Substitutions in a minibinder against a histidine kinase domain protein

The target is a histidine kinase dimerization/phospho-acceptor domain-containing protein from Gammaproteobacteria.

Target sequence: IAQSALRTQMVNELEHAKVTSETERLRSALLYSVSHDLRSPLDSILGAADTLANSKAEMTEQDQQDLLETLHLEGESLHRSIPTLLDMT

Starting minibinder: SRARRSVRRVERKADELRDAAASGDPPDADDIVDLARLILDAADDLIADFFDDDDDDFTFEEVIAFIRLFVDILEAVLREFVSAARRRRRRRRR

Predicted starting complex, target first:
């Protein structure tokens, strides 16, 4: 009887550990996806802003407009990406 | 912790930019570079904190909430920068 109760407790603990491990795996995959999905638009924002800060005198008016449009679109891309990731949890 | 310090750096920069905008001084391109670098560093440090067994400064939900907040801040600052830059060019052409 005591050994049967111990086995039942151990099965319950293993089931909880399995669910917890799967939850942590899903969370790890989500954080990896967040890190990956942030990198490209942030790198584009950095590049465009750095060019505007350091090379303005060498750019045409169209080049400056193109960089400003890049910043606008990449900001919107970031805003779109985060709600999608939250919906996956 | 590193993650706490990185989060505070983003918050401090965001506060500085908000205060400057309230005083009529919109962000410039150097501000965008600085903010984006701070956000990249903070996101990396928050994610590393989550994977560090010895560090429990932030829950998973807090990590996600901070990253969402940082993205929202950057988008707002970008809108102000782009809008201000476009106003300056229109004034020159007119």
């Amino acid at each position: 009887i005591a050994q049967s109760a111990l086995r039942t407790q151990m099965v319950n603990e293993l089931e909880h550990a399995k669910v917890t491990s799967e939850t942590e795996r899903l969370r790890s995959a989500l954080l990896y996806s967040v890190s990956h999905d942030l990198r490209s638009p942030l790198d584009s924002i950095l590049g465009a802003a750095d060019t505007l800060a350091n090379s303005k005198a060498e750019m045409t008016e169209q080049d400056q407009q193109d960089l400003l449009e890049t910043l606008h679109l990449e900001g919107e891309s970031l805003h779109r990406s985060i709600p999608t990731l939250l919906d996956m949890t | 912790s590193r993650a706490r310090r990185s989060v505070r750096r983003v918050e401090r920069k965001a506060d500085e930019l908000r205060d400057a905008a309230a005083s009529g001084d919109p962000p410039d391109a150097d501000d965008i570079v600085d903010l984006a670098r701070l956000i990249l560093d903070a996101a990396d440090d928050l994610i590393a904190d989550f994977f560090d067994d010895d560090d429990d400064d932030f829950t998973f939900e807090e990590v996600i909430a901070f990253i969402r907040l940082f993205v929202d801040i950057l988008e707002a600052v970008l809108r102000e920068f782009v809008s201000a830059a476009r106003r300056r060019r229109r004034r020159r052409r007119r």

Everything said here about structures and binding outcomes is computed, not measured.

The first variant makes four substitutions in the binder: F60→I, E61→Y, L78→R and R89→M. Originally, F60 rests against target R27, L30, L31 and T89, binder E61 forms a salt bridge with target R27, binder L78 meets target I45 and L71, and R89 hydrogen-bonds to target Q65. The predicted effect is strongly negative. The binder can no longer be placed reliably, so there are no new contacts to read. A charged arginine facing a hydrophobic patch is a reasonable suspect, but the four changes cannot be separated.

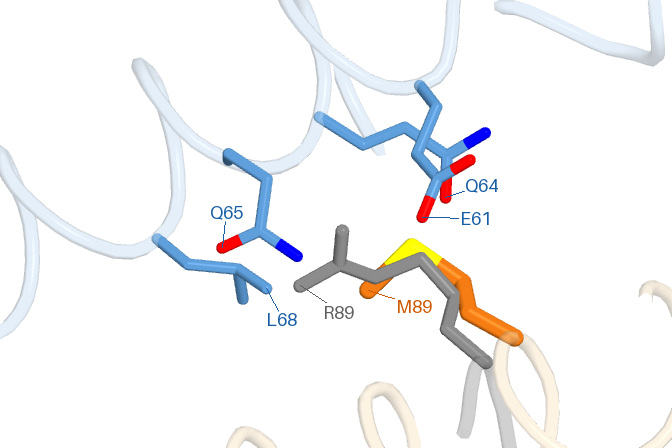
R89→M with target E61, Q64, Q65 and L68, showing the old side chain in gray, the new one in orange and target residues in blue. Throughout, dashed lines are the polar contacts of just the one model drawn; the text counts only contacts that most of the models share.

Again from the starting sequence, V33→L enlarges a residue in the binder's second helix that touches target A49 and D50. It comes out behind in the prediction. Leucine keeps both neighbors and also reaches target L46, so the contacts alone do not explain the loss.

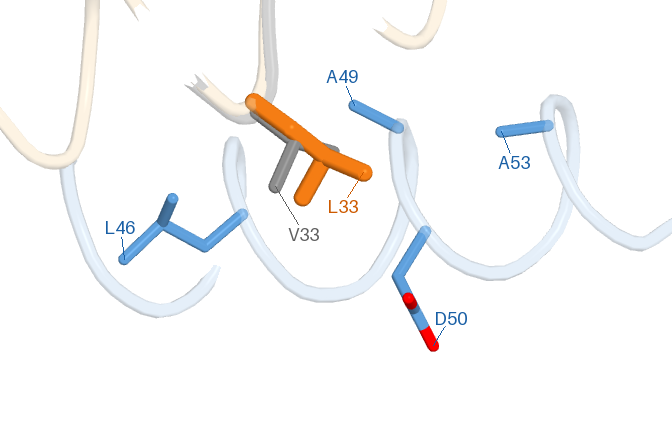
V33→L beside target L46, A49, D50 and A53.

Farther along that helix, A43→I replaces an alanine that only grazes target L38. This is predicted to be advantageous and becomes the working design. Isoleucine itself just brushes target L38 and L42, but in the third helix V71 now meets target L38 and L74 meets target L78. The added bulk may fill a gap and help both helices settle against these leucines.

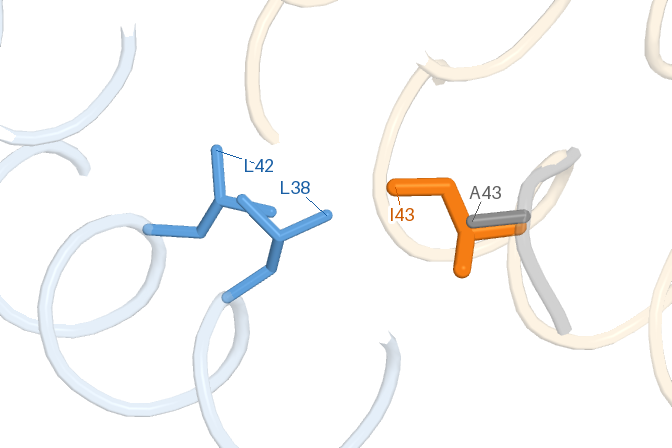
A43→I near target L38 and L42.

I47→W changes a second-helix residue lying against target L31 and S35. The variant scores below the working design. Tryptophan keeps target L31 and trades S35 for Y32, while binder I64 loses target L86. The large ring probably fits this spot poorly and disturbs the packing around it.

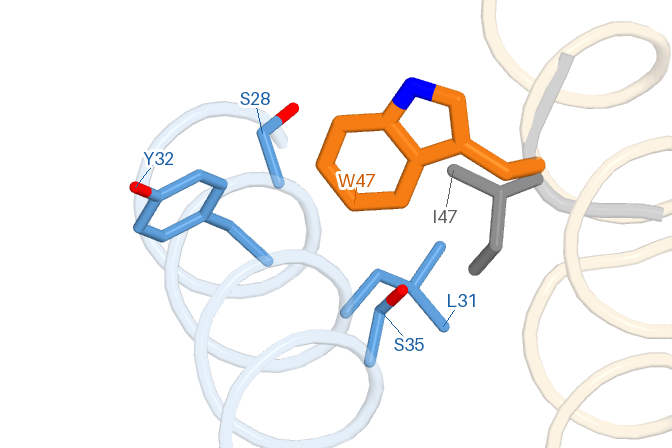
I47→W with target S28, L31, Y32 and S35.

In the third helix, E75→D shortens a side chain that leans on target H79 and hydrogen-bonds to it. The predicted effect is negative. Aspartate retains both interactions, although binder I64 again loses target L86. The shorter reach might force a less favorable geometry, but the local contacts offer no clear explanation.

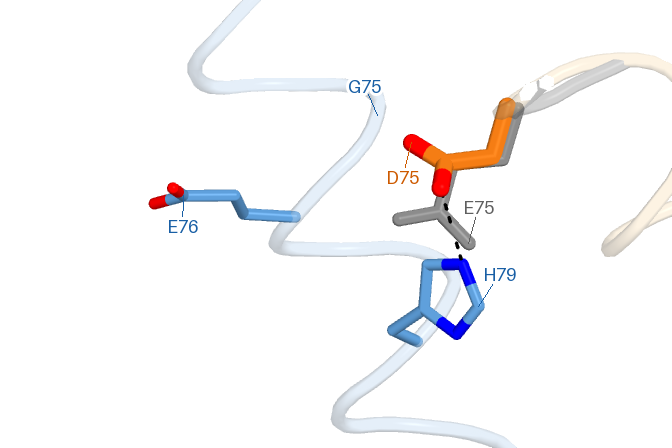
E75→D beside target G75, E76 and H79.

A85→V adds bulk where the third helix touches target L68. It scores level with the working design and is not kept. Valine contacts the same leucine, suggesting that there is room for the extra methyl groups but little for them to gain.

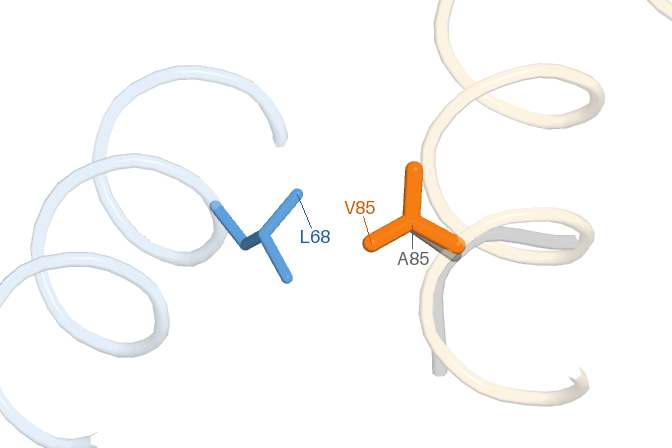
A85→V next to target L68.

The next variant combines R37→N, I47→V, L78→A and R89→K. Beforehand, R37 skims target L46, I47 touches target L31 and S35, binder L78 sits against target I45 and L71, and R89 engages target E61, Q64 and Q65. The combination comes out behind in the prediction. N37 settles against target L46 and K89 keeps a salt bridge to target E61, but V47 loses target S35 and A78 hardly reaches target L71. Binder F60, I64 and I67 also lose contacts around target L31 and V34. Thinner hydrophobic packing is a plausible cause, though no substitution is isolated.

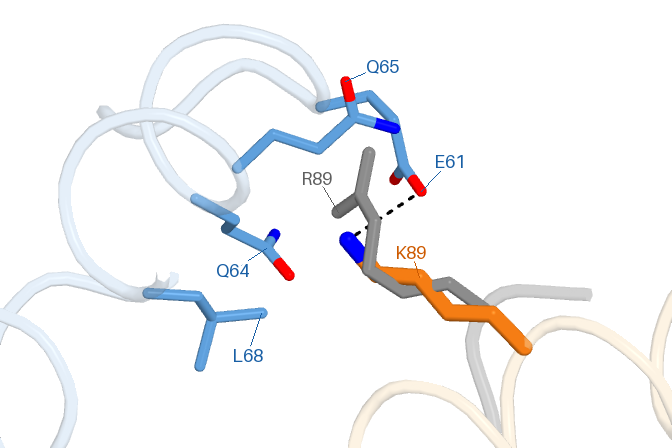
R89→K with target E61, Q64, Q65 and L68.

Another combination is I43→A, I47→H, E75→S and A85→N. Here I43 lies loosely by target L38 and L42, I47 contacts target L31 and S35, E75 bonds to target H79, and A85 touches target L68. This set is predicted to be severely damaging. H47 makes only glancing contacts, S75 bonds to the backbone of target G75 instead, and N85 stays on target L68. The V71 and L74 contacts that arrived with I43 disappear. Undoing that earlier gain probably contributes, as may placing polar groups beside leucines.

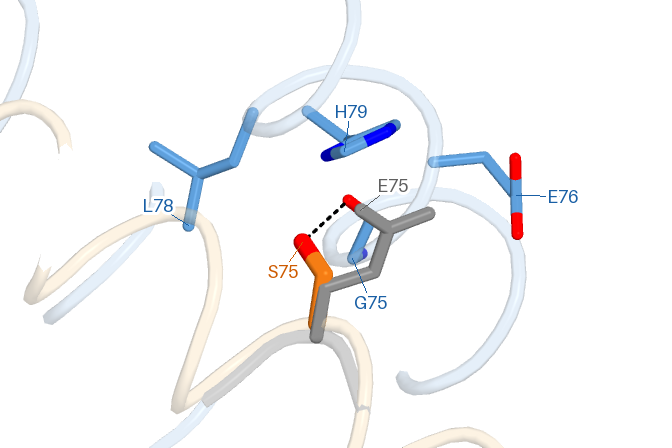
E75→S among target G75, E76, L78 and H79.

L40→M alters the second-helix residue facing target L42. It scores above the working design and is carried forward with I43. Methionine touches the same leucine, while binder R68 gains a hydrogen bond to the backbone of target P83. A flexible, unbranched chain may fit the surface more comfortably, although the contacts do not establish this.

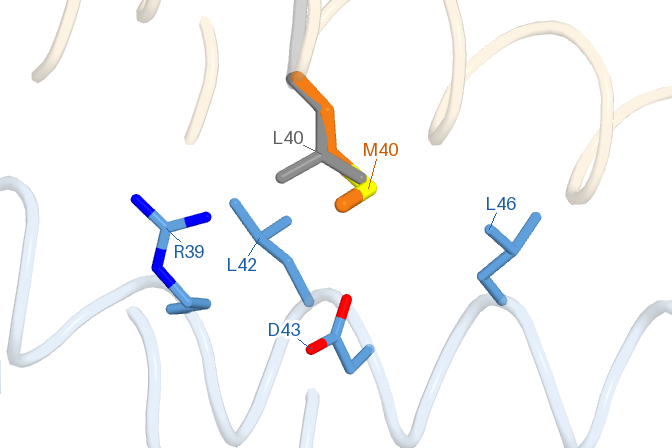
L40→M with target R39, L42, D43 and L46.

I64→P replaces a third-helix residue that rests on target L31. The variant falls far behind in the prediction. Proline still touches target L31, as binder V63 now does, and R68 loses its new hydrogen bond. The likely problem is the backbone, since proline lacks the amide hydrogen that a regular helix needs and tends to introduce a kink.

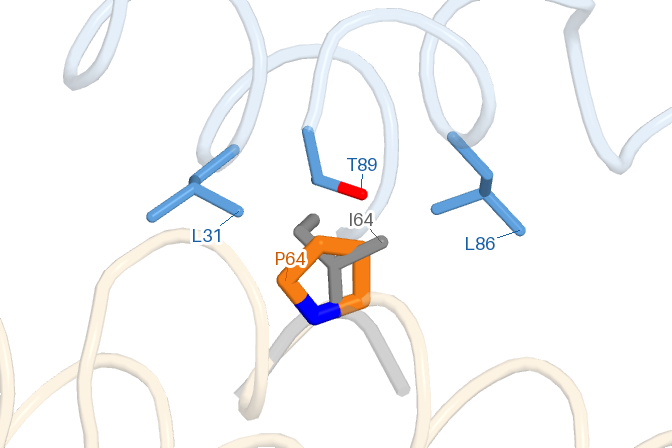
I64→P near target L31, L86 and T89.

R68→E reverses the charge of the binder residue bonded to the backbone of target P83. It is predicted to be tolerated, without a gain, so arginine stays. Glutamate lies against target I82, binder D72 picks up a hydrogen bond to target H79, and binder R88 is no longer close to the similarly charged target K56. Either these changes compensate or the backbone bond matters little.

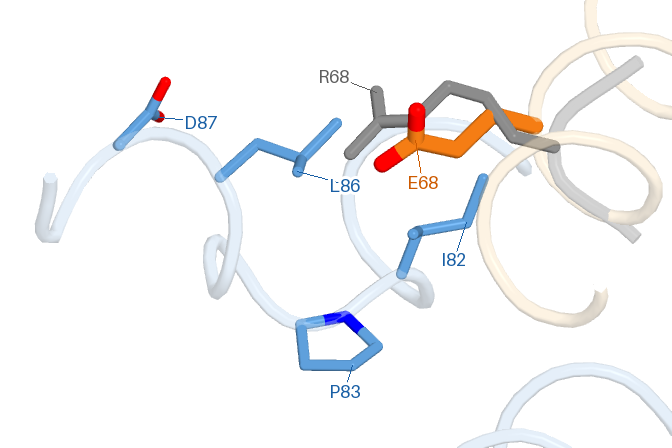
R68→E beside target I82, P83, L86 and D87.

Early in the second helix, A29→M lengthens a side chain nestled against target L52 and A53. The predicted effect is strongly negative. Methionine adds target A49 and new polar contacts appear elsewhere, but binder F81 loses target L52 and R68 loses its backbone bond. The helices probably approach so closely here that a long side chain shifts the binder.

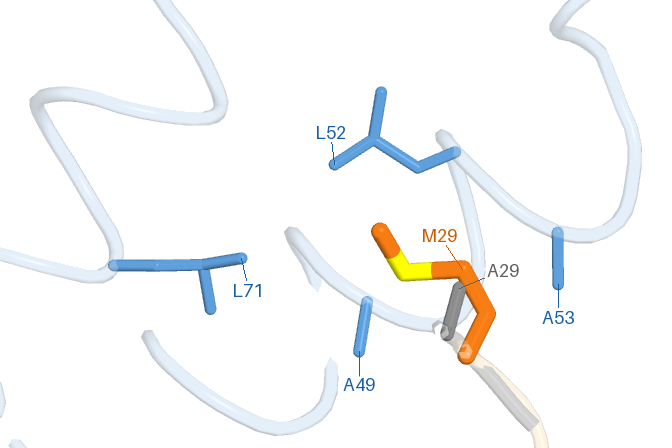
A29→M with target A49, L52, A53 and L71.

I47→T puts a smaller, more polar residue at a position that now mainly contacts target S35. The prediction is essentially unchanged, and isoleucine is retained. Threonine only skims target L31 and S35. Binder F60 and I64 lose target L31, but V63 takes it up and I43 reaches target S35, so neighboring residues seem able to cover for the change.

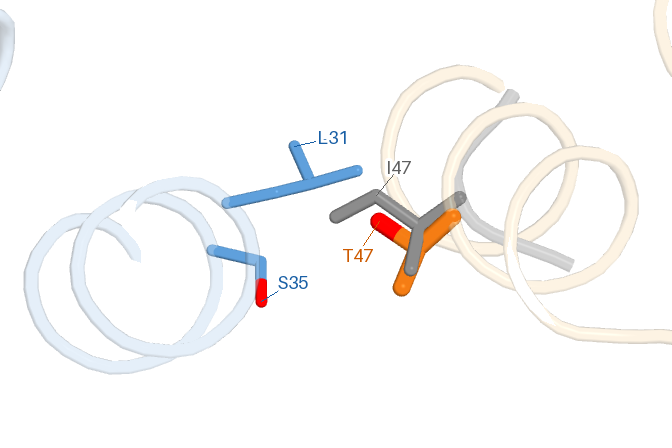
I47→T next to target L31 and S35.

A29→L returns to the alanine facing target L52 and A53. It scores below the working design. Like methionine, leucine adds target A49 while binder F81 loses target L52, and a new salt bridge from R37 to target D50 does not rescue it. Both results suggest that position 29 has little spare room.

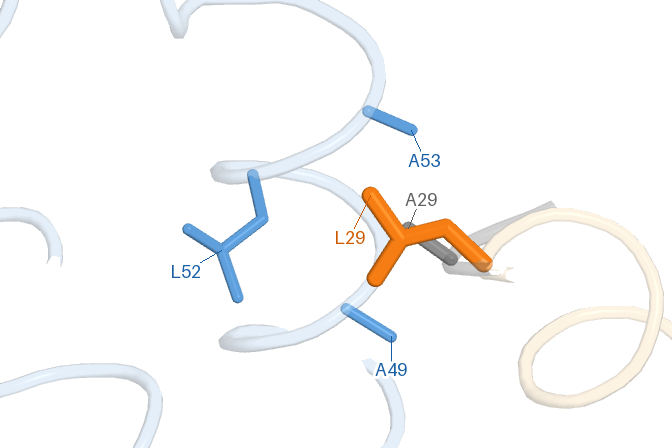
A29→L beside target A49, L52 and A53.

V71→A trims a third-helix residue surrounded by target L38, L78, H79 and I82. The predicted effect is neutral, and valine stays. Alanine keeps target L78 and H79, while binder R93 gains a salt bridge with target E61. The lost packing may be dispensable, or it may be offset by that distant pairing.

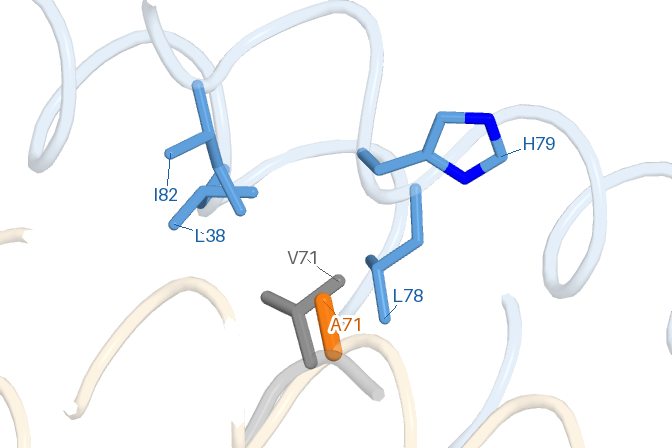
V71→A among target L38, L78, H79 and I82.

F50→Y, I64→M, D72→S and R89→L are tried together. F50 and I64 both touch target L31, D72 has no consistent partner, and R89 lies along target E61 and Q65, forming a salt bridge with the glutamate. The variant comes out ahead in the prediction, and all four substitutions enter the working design. Y50 keeps target L31, M64 reaches target P83, S72 grazes target H79, and L89 rests against target E61 and Q64. Methionine's reach and good helix propensity may help, but no single change can be credited. The salt bridge at position 89 appears unnecessary in this setting.

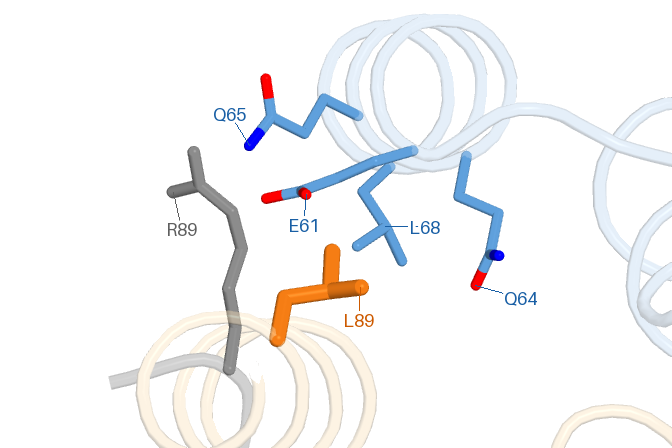
R89→L with target E61, Q64, Q65 and L68.

The next set is I47→L, E61→Y, A85→S and L89→S. Going in, I47 touches target S35, binder E61 pairs with target R27, A85 meets target L68, and L89 contacts target E61 and Q64. The set scores about even with the working design and is not adopted. L47 shifts to target L31, Y61 hydrogen-bonds to target R27, S85 stays on target L68, and S89 hydrogen-bonds to target E61. The replacements may offer comparable interactions, though gains and losses could also cancel.

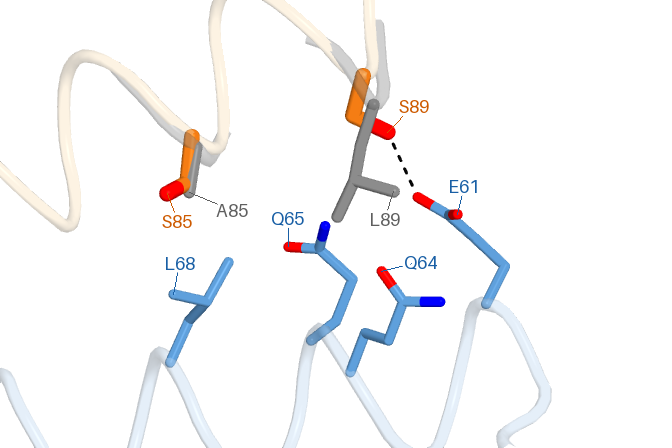
L89→S and A85→S near target E61, Q64, Q65 and L68.

F81→Y adds a hydroxyl to the third-helix ring that sits among target L52, L68 and L71. It is predicted to be tolerated but no improvement, so phenylalanine remains. Tyrosine keeps the same partners, and binder V82 gains target L71. The shared aromatic ring probably does the useful packing.

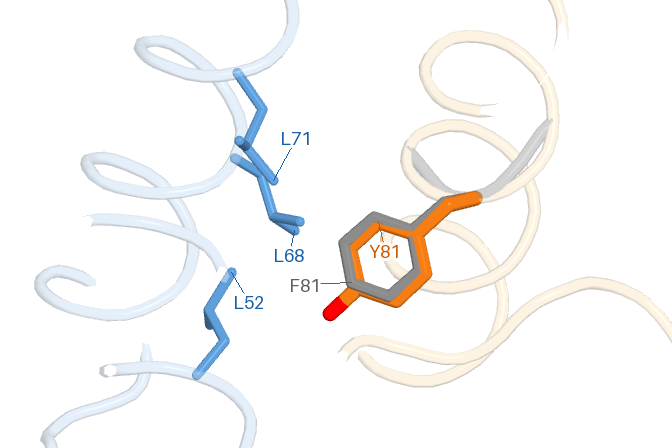
F81→Y among target L52, L68 and L71.

The best design overall carries L40→M, A43→I, F50→Y, I64→M, D72→S and R89→L. It scores far above the starting design, and its interface is predicted with confidence.

Final sequence: SRARRSVRRVERKADELRDAAASGDPPDADDIVDLARLIMDAIDDLIADYFDDDDDDFTFEEVMAFIRLFVSILEAVLREFVSAARRRLRRRRR

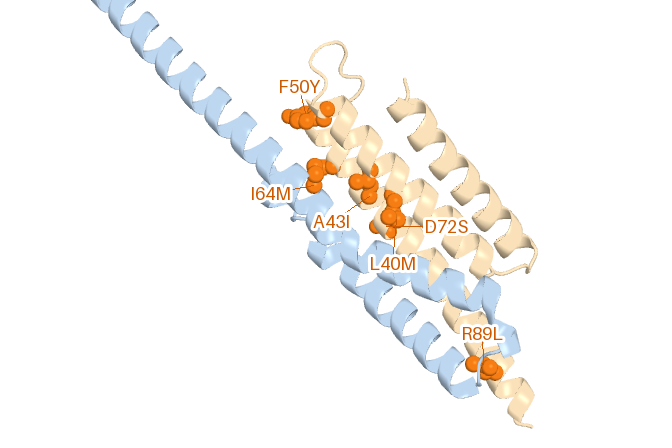
The final complex, with the target in pale blue, the binder in pale orange and side chains that differ from the start as orange spheres.

For this target, the predictions favor two intact helices presenting a long hydrophobic face to a leucine-rich surface. The clearest single gains are methionine at binder position 40 and isoleucine at 43, near target L38 and L42. In the final model, aromatic residues at binder positions 50, 51 and 60 cover target L31, while binder L78 and an aromatic ring at 81 cover the patch formed by target I45, L52, L68 and L71. Glutamate is preferred to aspartate at 75, opposite target H79. Binder E61 and R86 form salt bridges with target R27 and E69, although neither is shown to be essential.

The predictions also favor restraint in size: alanine at binder position 29, valine over leucine at 33, and a modest side chain at 47. Positions 68, 71, 85 and 89 appear more forgiving. What they argue against is bulk at 29, tryptophan at 47 and proline at 64, along with, more tentatively because the evidence comes from combined substitutions, a charged or very small residue at binder position 78.